Shaping a nanobody against a relaxase domain

We begin with a nanobody of 117 residues that has no settled position on its target: the prediction cannot place it with confidence. That target is a relaxase/mobilization nuclease domain-containing protein from Eubacteriales, possibly just one domain of it. Every structure and outcome here is computed, and none is measured.

The target reads: MAVNKTINKRTNTHGAMRNCIEYVLRQDKTSELLTYVTGPYCHNEINYDLVYRTFLEEKKMWNKDTGRMYAHNIISWHKDEQITPEQAFEFGKEFAENWFSGFQTLVAVHKDKDHIHCHLVTNSVSYEDGRK

The starting nanobody reads: QVQLQESGGGLVQPGGSLRLSCAASGSSSSILFAGWYRQAPGKQREPVAISISEDNLFYAEPVKGRFTISRDNAQNKVYLQMNSLKPEDTAVYYCWLLLRSSTPSSWGQGTQVTVSS

The predicted pose of the binder on its target:
């Protein structure tokens, strides 16, 4: 059974945002890593520094570099659901593009022993119009 | 090769109801993920409802409380029950499915829904 979890930890500092992005992108050491970023940035390369900087610059551009910095959602499937990392990734891309439209979202799929996890890290400021 | 066929669209008065249906053919595999999207003239396609499982459902804010996504896994069908329809719901509605045996996902051809007095 698929489970959606929103991570409700302190998300109001630049350091927390950087660490979350780095964490999500570094969990590819033991599983096949599939990554994608929505929006107008990072088209040729995805690494944590570039994603972090584009998140930050969007906030500065709209003068909204206060409060919540990002949202972190995880959708998980137990191994008994017999989903592949590629299927989870396709869902994650479609979900991010359509449900978080206008907000830069990092999508990464990780596999552990019992689960496949689709991580979604979404900027708190829209690249379209600066809304929160 | 999987093919999707939407049905149930049409013209309806404000406040009315429609039930959209989406049938998958060309595969006996069960539905893993299902969704409904819509596109109004001159606008980008937007999400309406997504079913990750029978019990894990997501709805776009404008349709919460009015629309219900459901599925019939035995018939490989997905439904969208649309109640209390408004003129702003006018759009072509698309079915999106990912079957357990398939990658990539599949899209239907769309069915027109028009809400007007």
């Amino acid at each position: 059974m698929a489970v959606n979890k929103t991570i409700n930890k302190r998300t109001n500092t630049h350091g927390a945002m950087r660490n979350c992005i780095e964490y999500v992108l570094r969990q590819d050491k033991t599983s096949e890593l599939l990554t994608y970023v929505t929006g107008p940035y990072c088209h040729n390369e995805i690494n944590y520094d570039l994603v972090y900087r584009t998140f930050l610059e969007e906030k500065k551009m709209w003068n909204k570099d206060t409060g919540r910095m990002y949202a972190h959602n995880i959708i998980s499937w137990h191994k008994d659901e017999q989903i592949t990392p590629e299927q989870a990734f396709e869902f994650g891309k479609e979900f991010a593009e359509n449900w978080f439209s206008g907000f830069q979202t990092l999508v990464a799929v990780h596999k552990d022993k019992d689960h496949i996890h689709c991580h979604l890290v979404t900027n708190s400021v829209s690249y379209e119009d600066g809304r929160k | 090769q999987v093919q999707l066929q939407e049905s149930g669209g049409g013209l309806v008065q404000p406040g009315g109801s429609l039930r959209l249906s989406c049938a998958a053919s060309g595969s006996s595999s069960s539905i893993l993920f299902a969704g409904w999207y819509r596109q109004a003239p001159g606008k980008q396609r937007e999400p309406v409802a997504i079913s990750i499982s029978e019990d894990n459902l997501f709805y776009a804010e404008p349709v919460k409380g009015r629309f219900t996504i459901s599925r019939d896994n035995a018939q490989n069908k997905v439904y969208l029950q649309m109640n209390s329809l408004k003129p702003e719901d006018t759009a072509v509605y698309y079915c999106w499915l990912l079957l357990r045996s398939s990658t990539p996902s599949s899209w239907g051809q769309g069915t027109q829904v028009t809400v007007s007095s």

Numbering runs sequentially along each chain, not by an antibody scheme. Each candidate makes one swap in the reference, the best nanobody so far.

Our first candidate is T103Y, in CDR3, and it ranks lower than the start. Neither threonine nor the larger tyrosine yields a reliable placement, so we have no contacts to explain the drop.

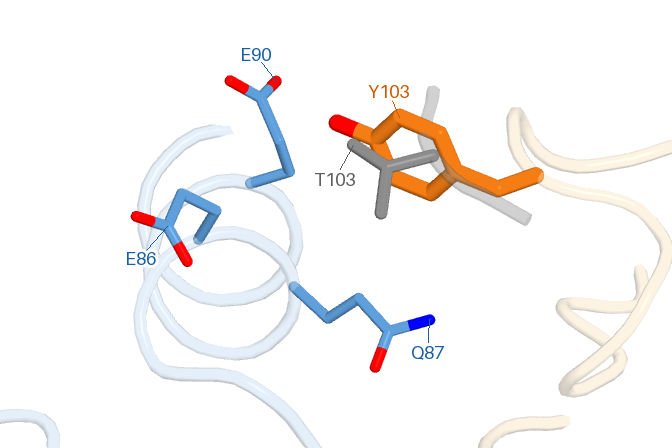
T103Y near the target's Glu86, Gln87 and Glu90, with the old side chain gray, the new one orange and target residues blue. Dashes in these pictures mark polar contacts in a single prediction; the text counts only contacts that most of the models share.

Next comes N56L, in CDR2, and the modelled interface improves greatly. The nanobody now has a defined position, with Leu56 resting against the target's Ala2, Val3 and Asn4. Replacing a polar amide with a hydrocarbon plausibly gives it a foothold on this strand. This becomes the reference.

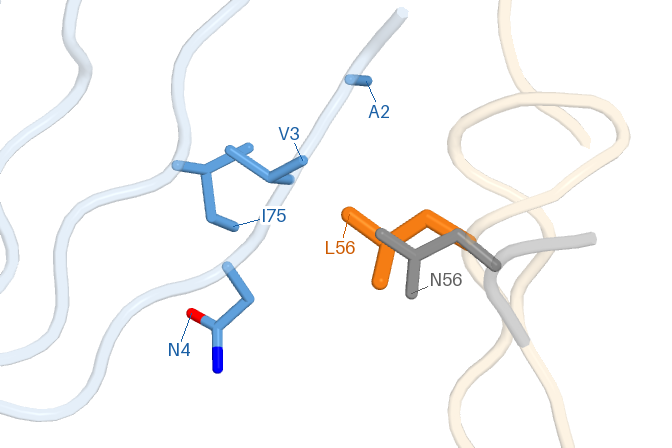
N56L with the target's Ala2, Val3, Asn4 and Ile75.

At the same position, L56V is predicted to diminish binding. Valine only grazes the target's Ala2, and the nanobody's Ile52 loses contact with the target's Ile75. Valine is hydrophobic too, so leucine's extra reach seems to matter. Leucine stays.

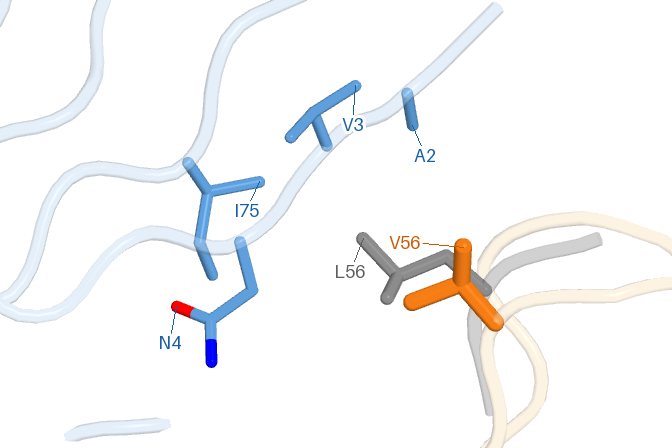
L56V with the target's Ala2, Val3, Asn4 and Ile75.

Back in CDR3, P104K is predicted to boost binding greatly. Proline hardly met the target's Glu90, while lysine lies near the target's Lys93, a pairing of like charges that cannot explain the gain. But the nanobody's Ser102 gains a backbone hydrogen bond to the target's Gln87, so perhaps removing the rigid proline lets the loop settle. We carry Lys104 forward.

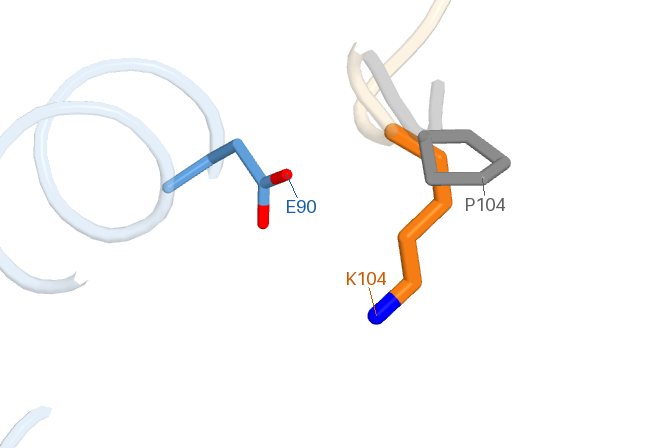
P104K with the target's Glu90.

With S102R, in the same loop, the ranking hardly moves. Arginine makes the same bond to the target's Gln87 as serine, through backbone atoms the two share. We keep serine.

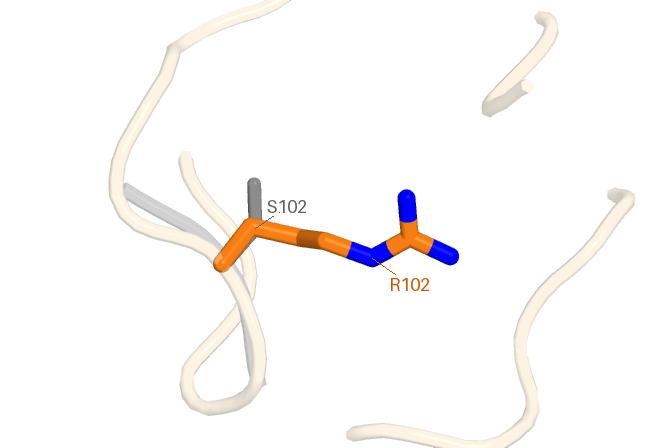
S102R, with no target residue close enough to be drawn.

Now F33I, in CDR1, where the predicted effect is positive. Phenylalanine lay against the target's Trp77 and Phe91; isoleucine keeps only Phe91, and the nanobody's framework Tyr37 gains a hydrogen bond to the target's Trp99. Shedding the bulky ring may let the surfaces seat better. Ile33 joins the reference.

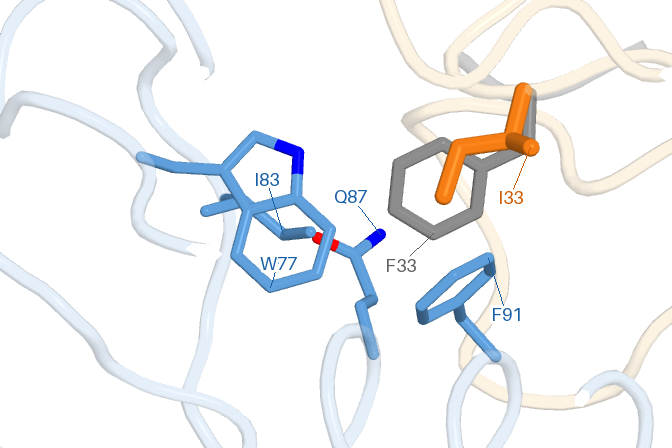
F33I with the target's Trp77, Ile83, Gln87 and Phe91.

The CDR2 swap F58I is predicted to be tolerated, without a gain. Isoleucine gives up phenylalanine's contact with the target's Asn4 but still meets Phe95 and Trp99. The nanobody's Lys104 also ceases to sit near the target's Lys93, with no net benefit.

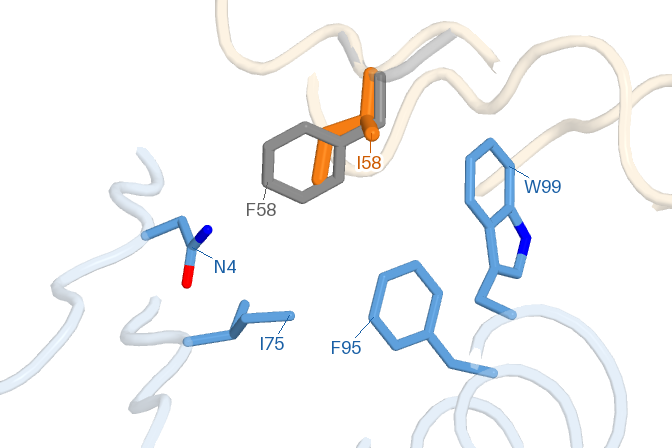
F58I with the target's Asn4, Ile75, Phe95 and Trp99.

F58L ranks level with the reference. Leucine likewise loses the target's Asn4 and holds Phe95 and Trp99. Covering those rings apparently does not require an aromatic side chain, though Phe58 remains in place.

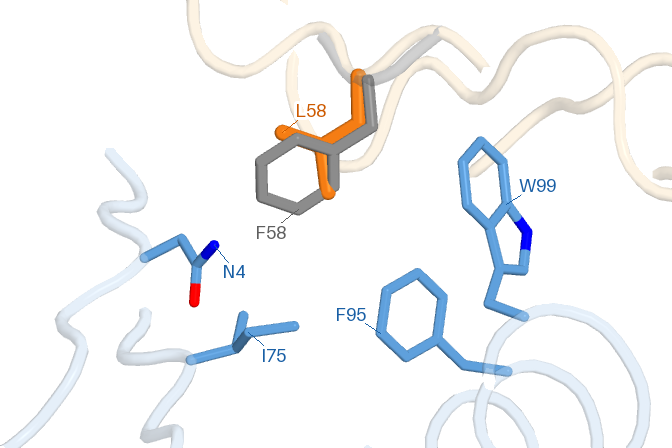
F58L with the target's Asn4, Ile75, Phe95 and Trp99.

We return to CDR3 with T103D, and the predicted effect is neutral. Aspartate sits against the target's Glu86 as threonine did. Two acids might be expected to repel, but no penalty shows, and we keep threonine.

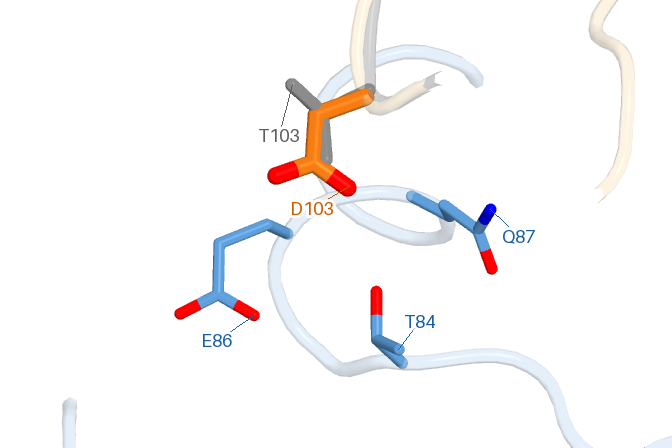
T103D with the target's Thr84, Glu86 and Gln87.

Y59L, in CDR2, leaves the modelled interface about as good as before. Tyrosine and leucine both just brush the target's Trp99, which suggests a peripheral position. The swap is not adopted.

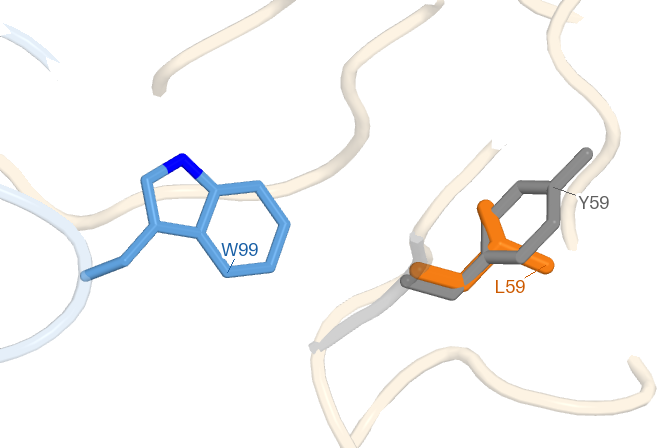
Y59L with the target's Trp99.

For R100K, in CDR3, predicted binding holds steady. Lysine loses arginine's hydrogen bond to the backbone of the target's Glu81 but preserves the backbone bond to Gln87. The nanobody's Leu99 adds another backbone bond to Gln87, possibly compensating. Arginine stays.

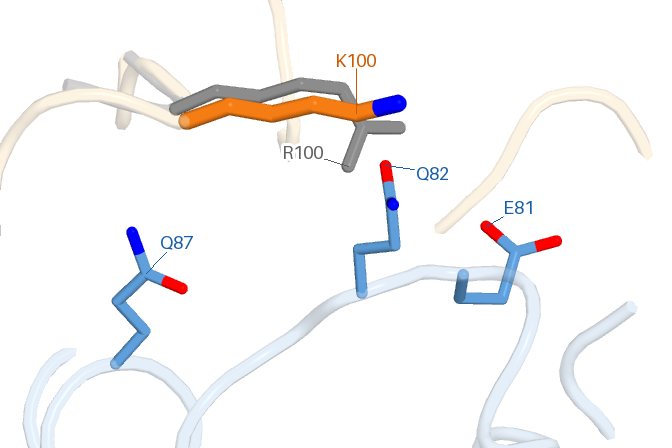
R100K with the target's Glu81, Gln82 and Gln87.

L98N, also in CDR3, is predicted to be severely damaging. Leucine nestled against the target's Gln87 and Glu90, whereas asparagine only skims Phe91. The nanobody's Tyr37 and Ser105 lose hydrogen bonds to the target's Trp99 and Glu90, respectively. Gains elsewhere, including a salt bridge from the nanobody's Arg100 to the target's Glu81, do not rescue it. Leucine, which we keep, probably braces the loop against the nonpolar stems of those polar helix residues.

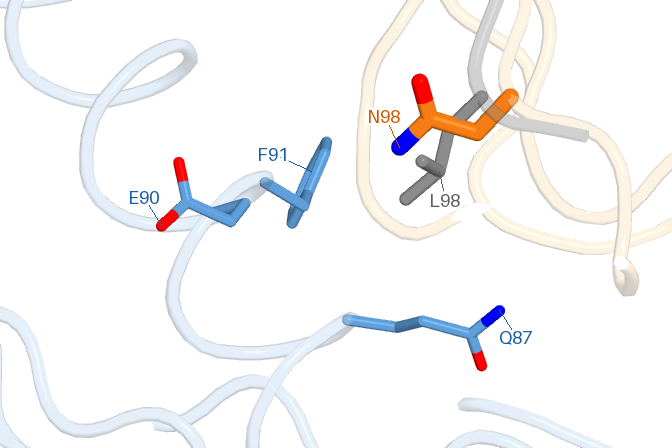
L98N with the target's Gln87, Glu90 and Phe91.

T103N ranks about the same as the reference. Asparagine maintains threonine's contact with the target's Glu86, as aspartate did, so small polar residues look interchangeable here. The reference stands.

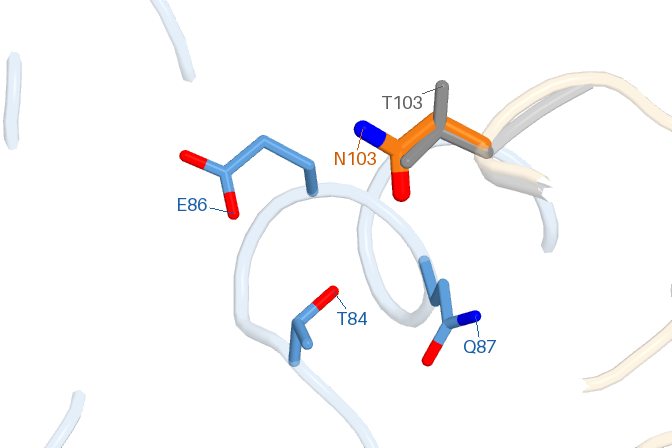
T103N with the target's Thr84, Glu86 and Gln87.

In CDR1, I33S is predicted to be tolerated, with no advantage. Serine scarcely reaches the target's Phe91, which isoleucine covered. Around it, the nanobody's Ile50 leaves Phe91, its Leu98 shifts from Glu90 to Phe91, and its Arg45 gains a hydrogen bond to the target's Asn98. We keep isoleucine, but its earlier gain probably owed more to losing the ring than to its own packing.

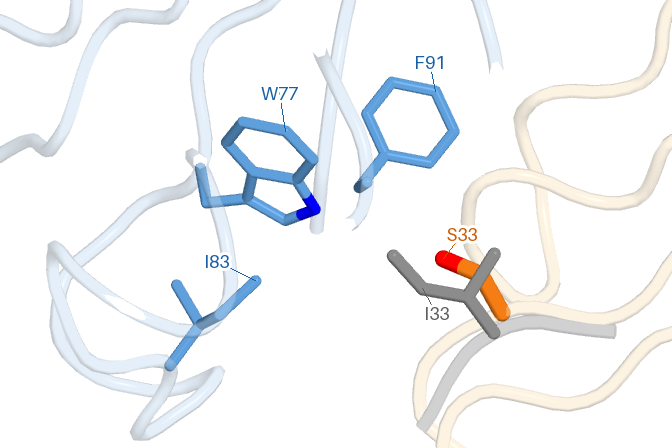
I33S with the target's Trp77, Ile83 and Phe91.

The predicted effect of I52V, in CDR2, is negligible. The shorter valine retains the target's Trp77 and Phe91 but gives up Ile75, which the nanobody's Phe58 picks up. Our Tyr37 loses its bond to the target's Trp99, so that bond alone seems not to be decisive. Ile52 stays.

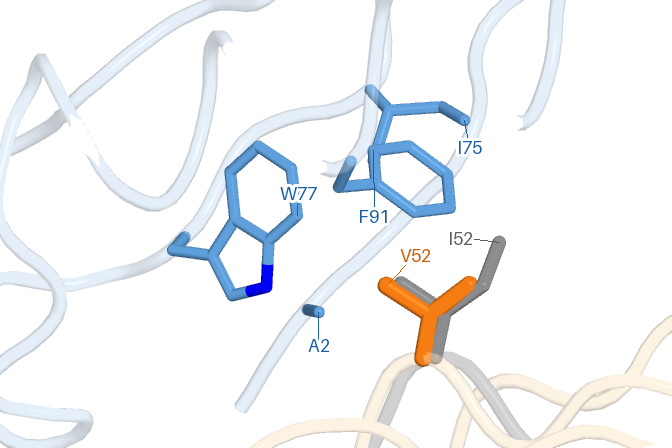
I52V with the target's Ala2, Ile75, Trp77 and Phe91.

With S102A, in CDR3, the modelled interface neither improves nor deteriorates. The backbone bond to the target's Gln87 survives, again suggesting the side chain matters little. The nanobody's Arg45 gains a bond to the target's Asn98, while its Thr103 leaves Glu86. We retain serine.

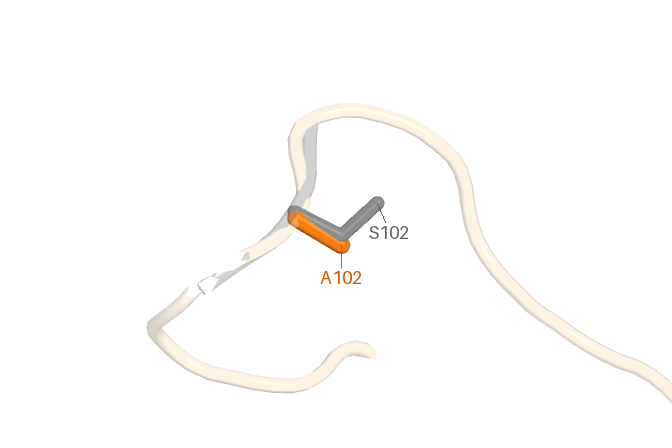
S102A, with no target residue close enough to be drawn.

With L56G, in CDR2, the modelled interface deteriorates. Of leucine's three target partners, glycine keeps only a faint touch on Ala2. The nanobody's Ile52 trades Ile75 for Ala2, its Ile33 reaches Trp77, and its Tyr37 loses the bond to Trp99. As with valine, the likely problem is too little side chain to span the strand.

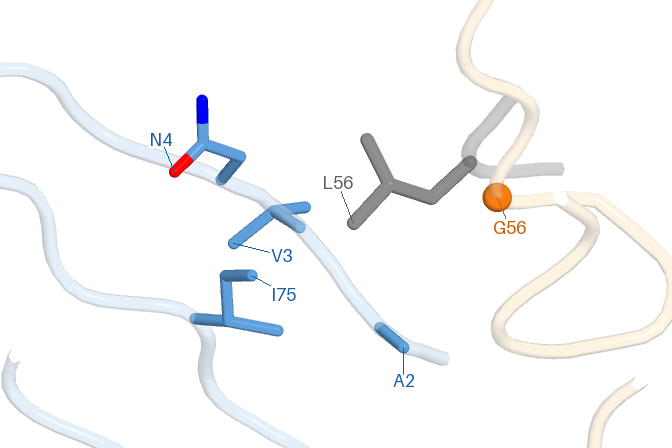
L56G with the target's Ala2, Val3, Asn4 and Ile75.

Our best design overall is therefore F33I/N56L/P104K. It ranks far higher than the start, and its interface is predicted with confidence.

Its sequence is: QVQLQESGGGLVQPGGSLRLSCAASGSSSSILIAGWYRQAPGKQREPVAISISEDLLFYAEPVKGRFTISRDNAQNKVYLQMNSLKPEDTAVYYCWLLLRSSTKSSWGQGTQVTVSS

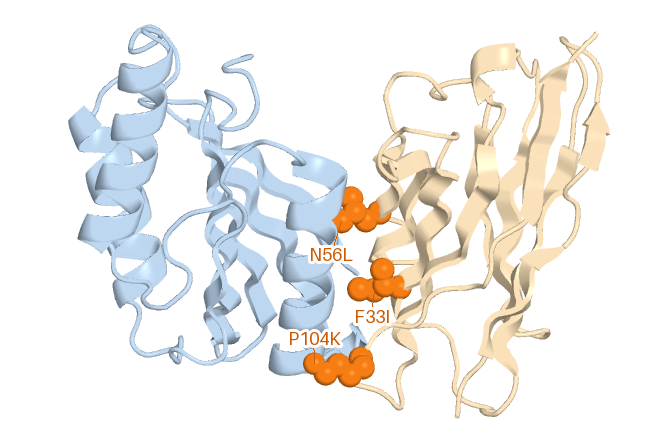
The whole final complex, with the target pale blue, the nanobody pale orange and the side chains that differ from the start as orange spheres.

So what does this target want? The predictions favor hydrophobic coverage of its strands and aromatic residues. The nanobody's Leu56 spans Ala2, Val3 and Asn4, while its Ile33, Ile50, Ile52 and Phe58 together cover Ile75, Trp77, Phe91, Phe95 and Trp99. Its framework contributes Tyr37 and Pro47 around the target's Asn98 and Trp99. Position 58 accepts phenylalanine, leucine or isoleucine, position 52 isoleucine or valine, and position 33 prefers something smaller than phenylalanine.

In CDR3, the predictions favor leucine at 98, against the target's Gln87 and Glu90, and lysine over proline at 104. Backbone hydrogen bonds run from the nanobody's Arg100 and Ser102 to Gln87, and from its Ser105 to Glu90. Position 102 is permissive, position 100 takes either arginine or lysine, and small polar residues serve at 103, where tyrosine was tested only before the nanobody had a settled position. Above all, the predictions advise against a shorter or polar residue at 56, proline at 104, and trading Leu98 for a polar side chain such as asparagine.